The target, a Novosphingobium protein containing a regulator of ribonuclease activity B domain: MALLDENAKFLKEFAEEGLDLTQIRAVEFAHVFAEPADADAFAEAAVSEDASVDILEPEDEGDPWEVAVTYELVPTAEAITAIEEKLETLAEKHNGESDGWGIYDDE

The starting binder, a nanobody: QVKLQESGGGLVQPGESLTLSCAVSVRILIFEYMGWYRQAPGKQREMVASISRDGSGEYLDSVKGRFTVSRDNTKNTVKLQMNSLKPEDTAIYYCNAIRYPGRVWVSYWGQGTQVTVSS

Co-folded model of the target and the binder:
């Protein structure tokens, strides 16, 4: 299943559960890194006026470093997929991986 | 439509107990995690207790042994039993539910219920 089709399916499921997809929502994209320097480099490269970036230290030895990039946008499959693909490419450049995305339904 | 409604907050004396309840408008089995967060004035919102679909609970260190989270999948409710309450437990308590199908998620929040423990 292509990434766009998967994201459209997830969004349809969320809409059926009552999420209003016509409103601006905080959408968070997660990325994982083995090394803190790579997480830092990715985080710096991902900073923009449209996104906030948070670096999360691993809880346990051996766990990855996490970097969350959050956009406020109307959550269409096209917009989410475009950002996910862009950030995945950027993460791979810094030896990291995409780790999914999520939506906050807290107004 | 997913709605979370908290109840059971109030004003109590130190050492007393309260039970918070969260009524959910849908079957709660669809959520991987449910739980309770709290926010005191001037502080960040913090996780207090989380319960997985399978019933495993996790707790903030300062509440371990005093608070118990539980779920009733038949009644679509999640509860927080709060024993031996202290003034530092004073906060607005929020119910939270996380839908996590595969690599994506949605986080739903209730409106909050005030718990005040007099000093």
């Amino acid at each position: 299943m292509a990434l766009l089709d998967e994201n459209a399916k997830f969004l349809k499921e969320f809409a059926e559960e009552g999420l209003d997809l016509t409103q601006i929502r905080a959408v968070e994209f997660a990325h994982v890194f083995a090394e803190p320097a790579d997480a830092d480099a990715f985080a710096e490269a991902a900073v923009s006026e449209d996104a906030s970036v948070d670096i999360l230290e691993p809880e346990d030895e051996g766990d990855p470093w996490e970097v969350a990039v959050t956009y406020e946008l109307v959550p269409t499959a096209e917009a989410i997929t475009a950002i996910e693909e862009k950030l995945e490419t950027l993460a791979e450049k810094h030896n990291g991986e995409s780790d999914g995305w999520g939506i906050y339904d807290d107004e | 439509q997913v709605k979370l409604q908290e109840s059971g907050g109030g004003l109590v004396q130190p050492g007393e107990s309260l039970t918070l309840s969260c009524a959910v408008s849908v079957r709660i089995l669809i959520f991987e995690y449910m739980g309770w967060y709290r926010q005191a004035p001037g502080k960040q919102r913090e996780m207090v207790a989380s319960i997985s679909r399978d019933g495993s609970g996790e707790y903030l260190d300062s509440v371990k042994g005093r608070f118990t989270v539980s779920r009733d999948n038949t009644k679509n409710t999640v509860k927080l039993q709060m024993n031996s309450l202290k003034p530092e437990d004073t906060a607005i308590y929020y119910c939270n539910a996380i839908r996590y199908p595969g690599r994506v998620w949605v986080s739903y929040w209730g409106q909050g219920t005030q718990v005040t423990v007099s000093s």

The site has a helical side, where target F10 and F14 lie among the acidic E6, E13 and E17, and a strand that includes target W101 through D105. The nanobody's CDR3 loop pairs with that strand through backbone hydrogen bonds and sets side chains against the helical side. Residues are numbered sequentially along each chain, not by an antibody scheme.

Every structure and outcome here comes from computation, and no affinity has been measured. Each mutant is made from the working design, the best so far, and compared with it.

What does R103Y do in the binder's CDR3? The mutant is predicted to bind worse. Arginine forms salt bridges with target E6 and E84 and hydrogen bonds to N7 and the W101 backbone. Tyrosine cannot supply the charge, a plausible cause, though the mutant has no reliable modelled position. R103 stays.

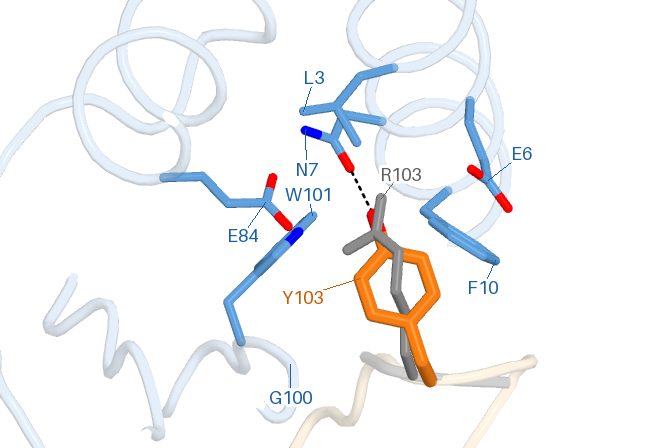
Binder R103Y, with the old side chain gray, the new one orange, and target residues including E6, N7 and E84 blue. Here and below, any dashes link polar atoms that lie close in one sampled model; the description keeps to bonds found in a majority of the models.

How does Y108E, at the end of CDR3, fare? It is expected to reduce affinity sharply and is dropped. Tyrosine hydrogen-bonds to target E17 and rests against D105. Glutamate may be repelled by these two acids, but the mutant complex is too uncertain to show this.

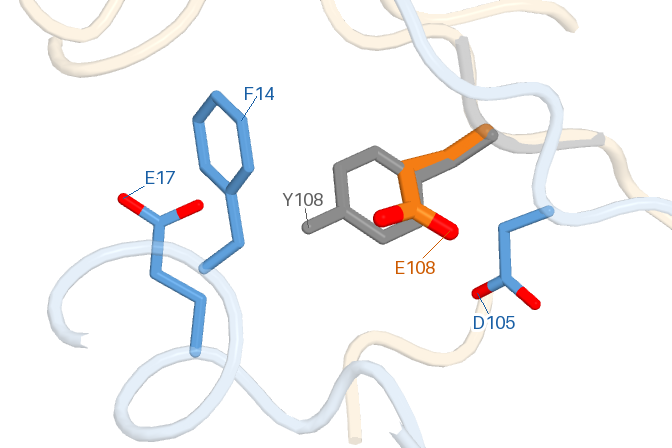
Y108E overlaid on the earlier design's pose, with target F14, E17 and D105.

What follows from P101Q in CDR3? This mutant is predicted to bind better and becomes the working design. Glutamine lies against target F10 and F14, as proline does. Elsewhere, binder W109 gains a backbone hydrogen bond to target D105 and binder R103 meets target G100, while binder V2 and Y108 lose their packing and hydrogen bond, respectively, with target E17. Removing proline's constraint may let the loop settle along the strand.

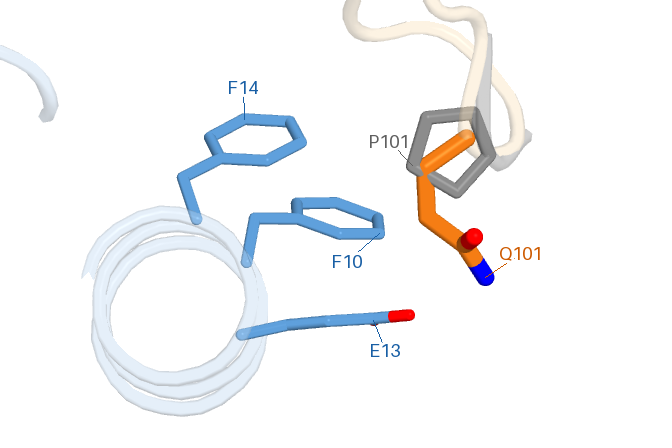
P101Q beside target F10, E13 and F14.

What about S107D, also in CDR3? Predicted binding is far worse, so serine remains. It makes backbone hydrogen bonds with target I103 and D105 and contacts Y104, whereas the mutant cannot be placed with confidence. Aspartate has the same backbone groups, so those bonds do not explain the loss.

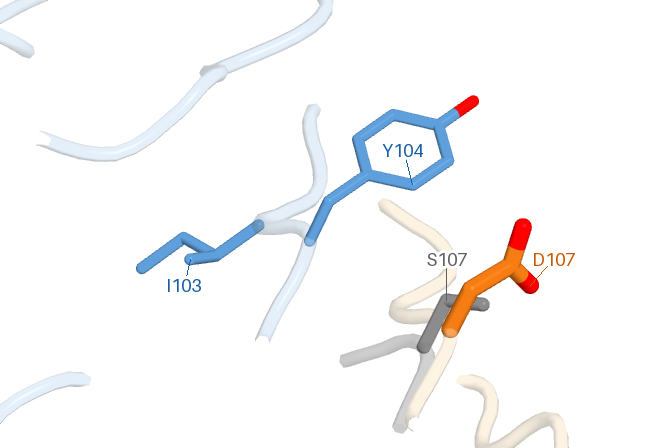
S107D overlaid on the earlier design's pose, with target I103 and Y104.

How does R99Q, near the start of CDR3, compare? Expected affinity is about unchanged, and the working design keeps arginine. The salt bridge to target E17 gives way to glancing contact with F14 and E17, while binder W105 picks up target I103. That bridge seems dispensable in this setting.

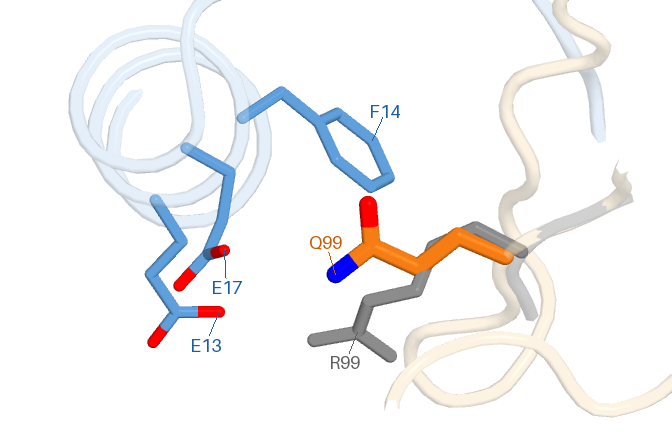
R99Q near target E13, F14 and E17.

What happens with Y108T in CDR3? The mutant is predicted to bind about as well and is not adopted. Threonine only grazes target D105, where tyrosine packs, and binder W109 loses its backbone bond to target D105 and its contact with D106. The contacts leave it unclear why these losses cost so little.

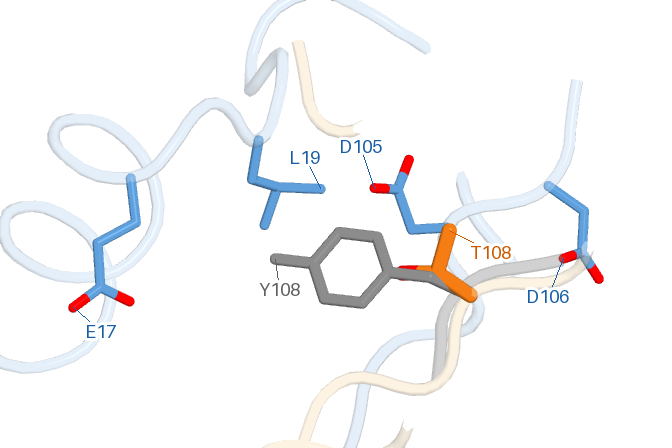
Y108T with target E17, L19, D105 and D106.

What is the effect of V104A, in the middle of CDR3? It is expected to enhance affinity greatly and is carried forward. Alanine touches the same target aromatics as valine: F10, F14 and W101. In addition, binder R99 now reaches target F14, and binder R103 reaches target F10. The smaller side chain probably lets the loop sit closer to these rings.

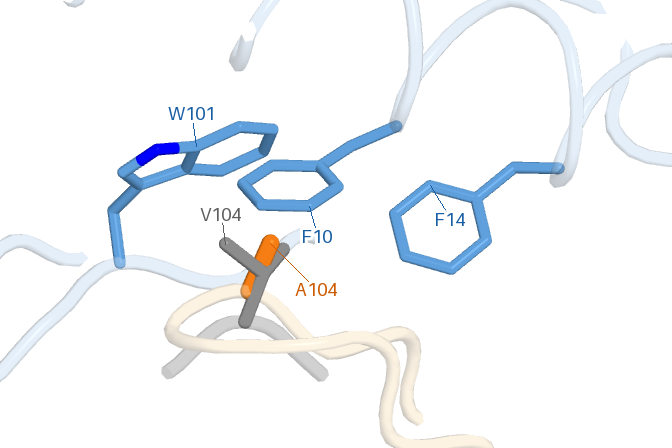
V104A among target F10, F14 and W101.

Where does Y108L leave the binder? It is predicted to bind worse, so tyrosine stays. Both side chains lie against target D105. Leucine lacks the ring and the hydroxyl, but no lost contact accounts for the result.

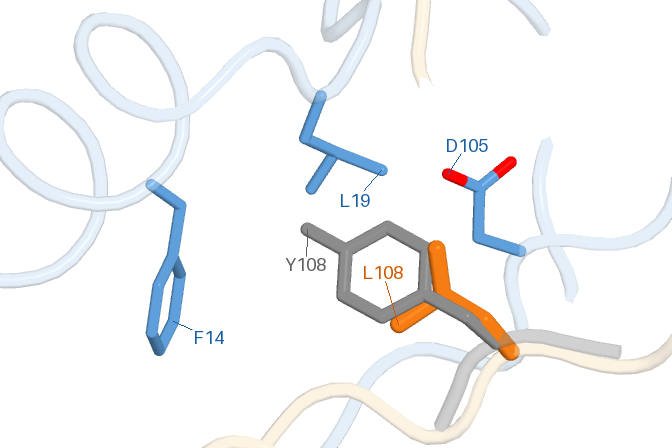
Y108L near target F14, L19 and D105.

What do L29V in CDR1 and V106A in CDR3 do together? The pair is expected to reduce affinity and is set aside. Binder position 29 has no lasting target contact with either side chain. At 106, valine touches target F14 and L19, while alanine reaches only F14. This mutant alone cannot separate the two effects.

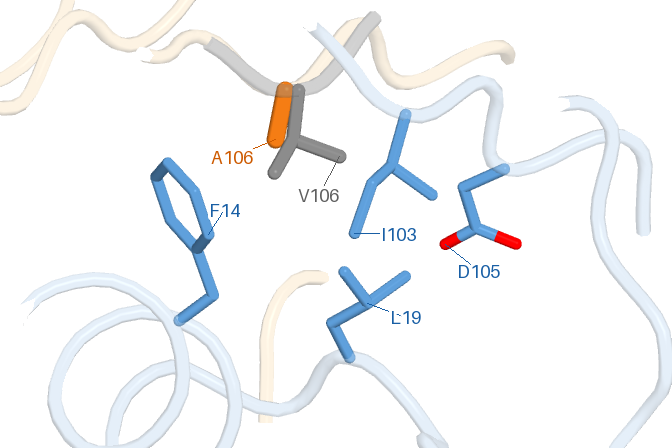
V106A with target F14, L19, I103 and D105.

And V106A by itself? This too is predicted to bind worse, so L29V is not needed for a loss. Alanine again gives up target L19, and although binder Y108 now touches that residue, it apparently does not compensate. Valine, which seems to fill this hydrophobic spot better, is retained.

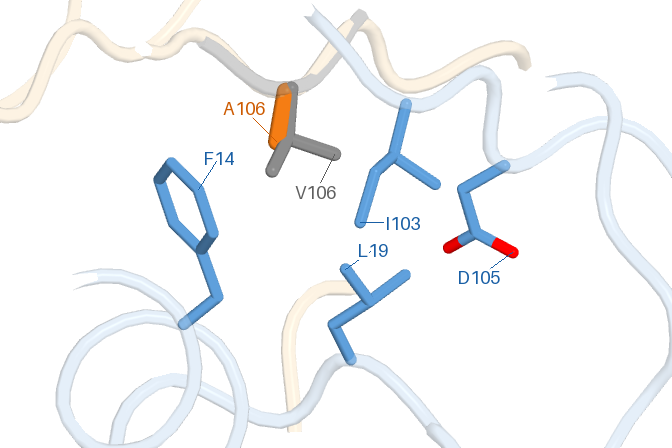
The single substitution V106A beside target F14, L19, I103 and D105.

How does R99K in CDR3 turn out? Expected affinity falls, and arginine is kept. Lysine preserves the salt bridge and packing with target E17 but loses F14. The F14 packing appears only after V104A, which may be why replacing arginine matters now although the earlier R99Q makes little difference.

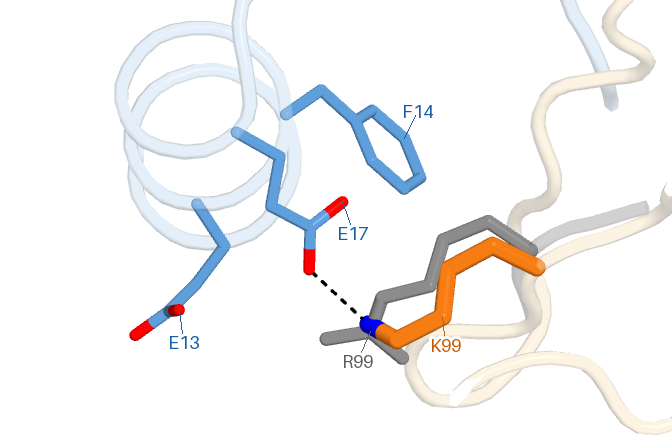
R99K beside target E13, F14 and E17.

What if R99K and V106A are combined? The double mutant is predicted to bind worse and is discarded. Each substitution repeats its own loss, target F14 for lysine and target L19 for alanine, and binder Q101 also loses a hydrogen bond to target E13. Neither appears to make up for the other.

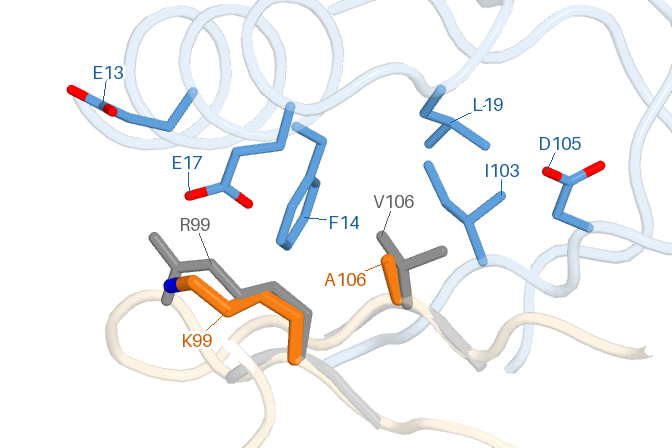
R99K and V106A with target residues including E13, F14, E17 and L19.

What comes of R103T in CDR3? It is expected to reduce affinity greatly, so arginine stays. Threonine merely brushes target F10, G100 and W101, without arginine's salt bridges to E6 and E84 or its hydrogen bonds to N7 and the W101 backbone. Together with R103Y, this suggests a need for both reach and positive charge.

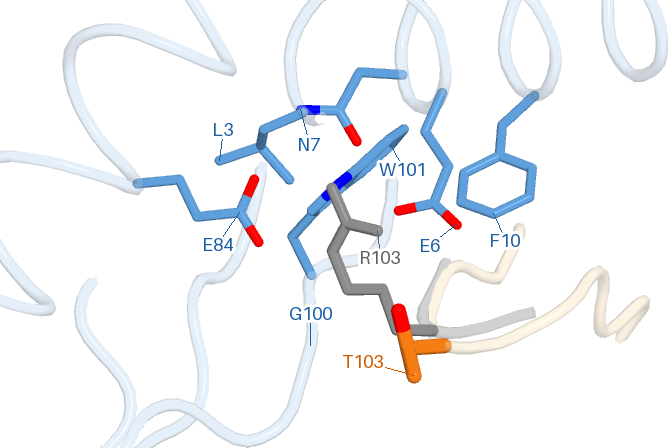
R103T with target residues including E6, N7, F10, E84 and W101.

How do Y100I and S107D, both in CDR3, fare as a pair? The mutant is predicted to bind better, and both enter the working design. Binder position 100 makes no consistent target contact before or after. Aspartate keeps serine's backbone bonds to target I103 and D105 and its contact with Y104. Binder W105 trades target Y104 for G100, and binder Y108 gains target L19.

The contrast with S107D alone shows that a substitution's effect can depend on its surroundings. Both Y100I and V104A are absent from that earlier mutant, so the reversal cannot be assigned to either one.

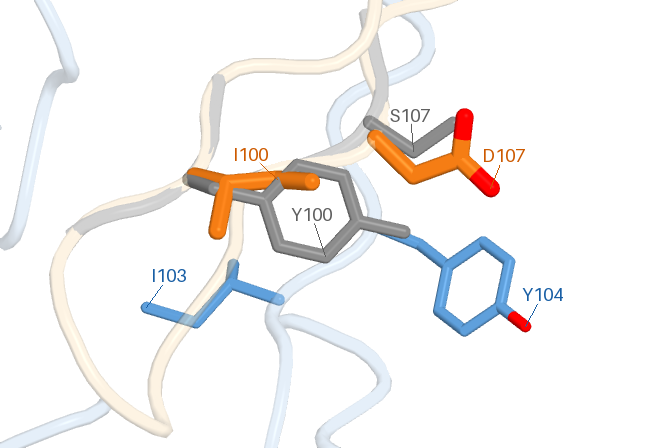
S107D and Y100I, shown with target I103 and Y104.

What does I30T do in CDR1? It is expected to reduce affinity and is not kept. Isoleucine rests against target E17, while threonine has no stable contact. Binder V2 also loses its backbone bond to target G18, and binder V106 and Y108 lose target I103 and L19, respectively. I30 may therefore help seat a wider part of the interface.

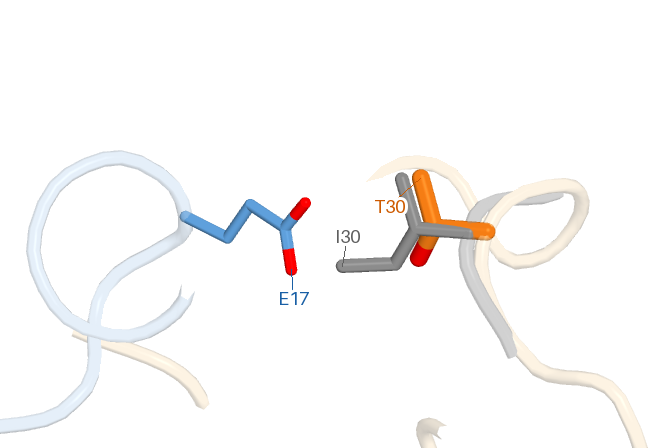
I30T next to target E17.

How does V106I in CDR3 compare? The mutant is predicted to bind worse, leaving valine in place. Isoleucine still meets target F14 and L19 but loses I103. Since alanine also falls short, the space seems matched to valine's size.

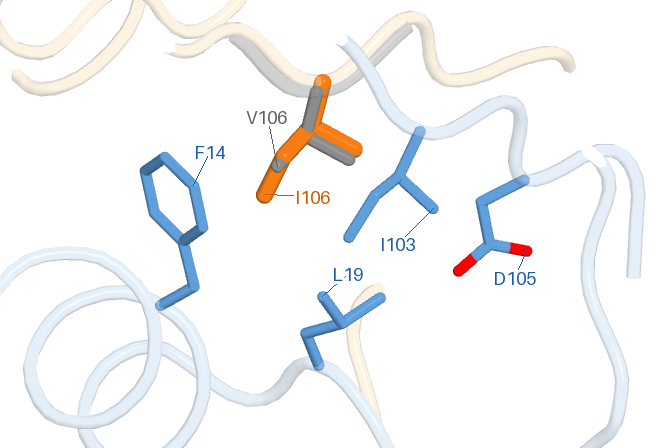
V106I among target F14, L19, I103 and D105.

What about Y108F, which removes a hydroxyl from CDR3? Predicted binding is far worse, and tyrosine is retained. Phenylalanine keeps target D105 but loses L19. Threonine, the only tolerated replacement, also carries a hydroxyl, so that group may matter. However, the threonine mutant has a different background, and no hydrogen bond from Y108 is evident at this stage, so the size of the drop is unexplained.

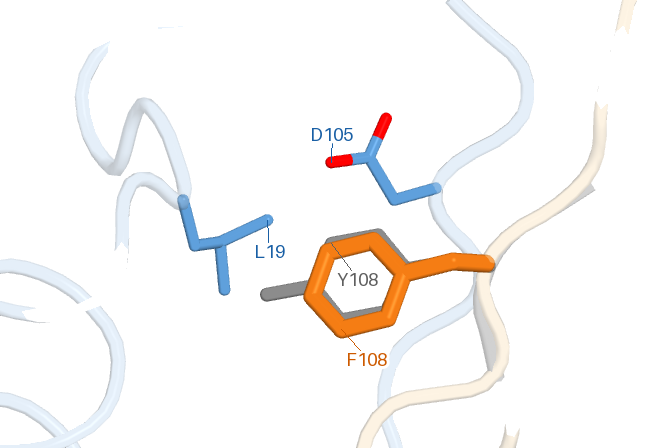
Y108F beside target L19 and D105.

What happens with Q101R and G102S, neighbors in CDR3? Expected affinity stays about level, and neither is adopted. Arginine keeps glutamine's contacts with target F10, E13 and F14 and adds a salt bridge to E13, but it also approaches the positive target K9. Serine rests on target F10, which glycine only skims. Gains and repulsion may cancel, though the two substitutions are not tested separately.

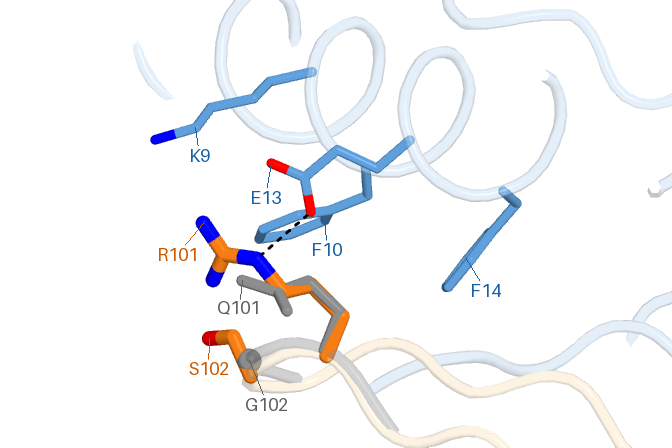
Q101R and G102S with target K9, F10, E13 and F14.

What is the result of W105L with Y108N in CDR3? The pair is expected to reduce affinity severely and is rejected. Tryptophan covers target E28, G100, W101 and G102 and makes backbone bonds to W101 and I103, while tyrosine contacts target L19 and D105. No dependable arrangement emerges for the mutant. Glycines leave a strand exposed to a broad ring, which leucine may replace poorly, but either substitution could be responsible.

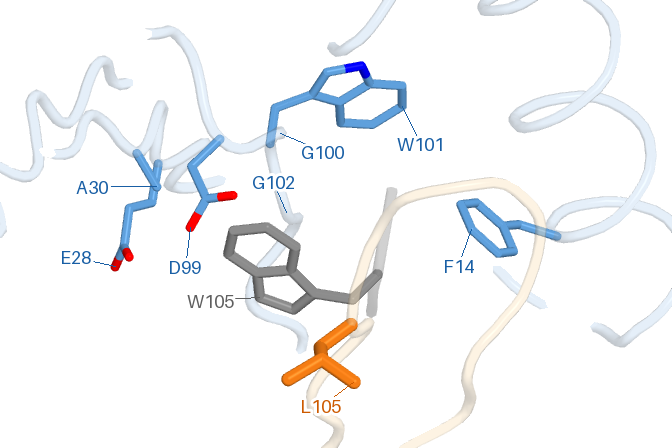
W105L overlaid on the earlier design's pose, with target residues including E28, G100, W101 and G102.

The best design overall carries Y100I, P101Q, V104A and S107D. It is predicted to bind far better than the starting nanobody, and its interface is modelled with confidence.

Its sequence: QVKLQESGGGLVQPGESLTLSCAVSVRILIFEYMGWYRQAPGKQREMVASISRDGSGEYLDSVKGRFTVSRDNTKNTVKLQMNSLKPEDTAIYYCNAIRIQGRAWVDYWGQGTQVTVSS

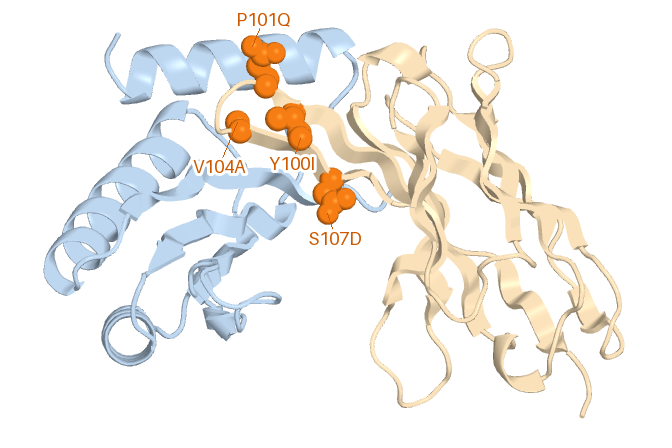
The whole final complex, with the target pale blue, the binder pale orange, and side chains that differ from the start as orange spheres.

For this target, the predictions favor a CDR3 that pairs with the strand while fitting closely against the helical side. Binder positions 103, 105 and 107, with framework W109, supply backbone bonds to target W101, I103 and D105. Among binder side chains, they favor arginine at 103 for target E6 and E84, a small alanine at 104 against the aromatic cluster, and valine at 106 for target F14, L19 and I103. Tryptophan at 105 covers the strand's glycines, although its contribution is never isolated.

Around that core, the predictions favor glutamine over proline at binder position 101, arginine over lysine at 99, isoleucine at 30 and tyrosine at 108. Binder I100 and D107 are supported only together, in a design that already has A104.

The changes they disfavor are removing the long, positive side chain at binder position 103, shrinking or enlarging 106, putting threonine at 30, and placing glutamate, leucine or phenylalanine at 108. Even substitutions that look conservative can lower predicted affinity at this site.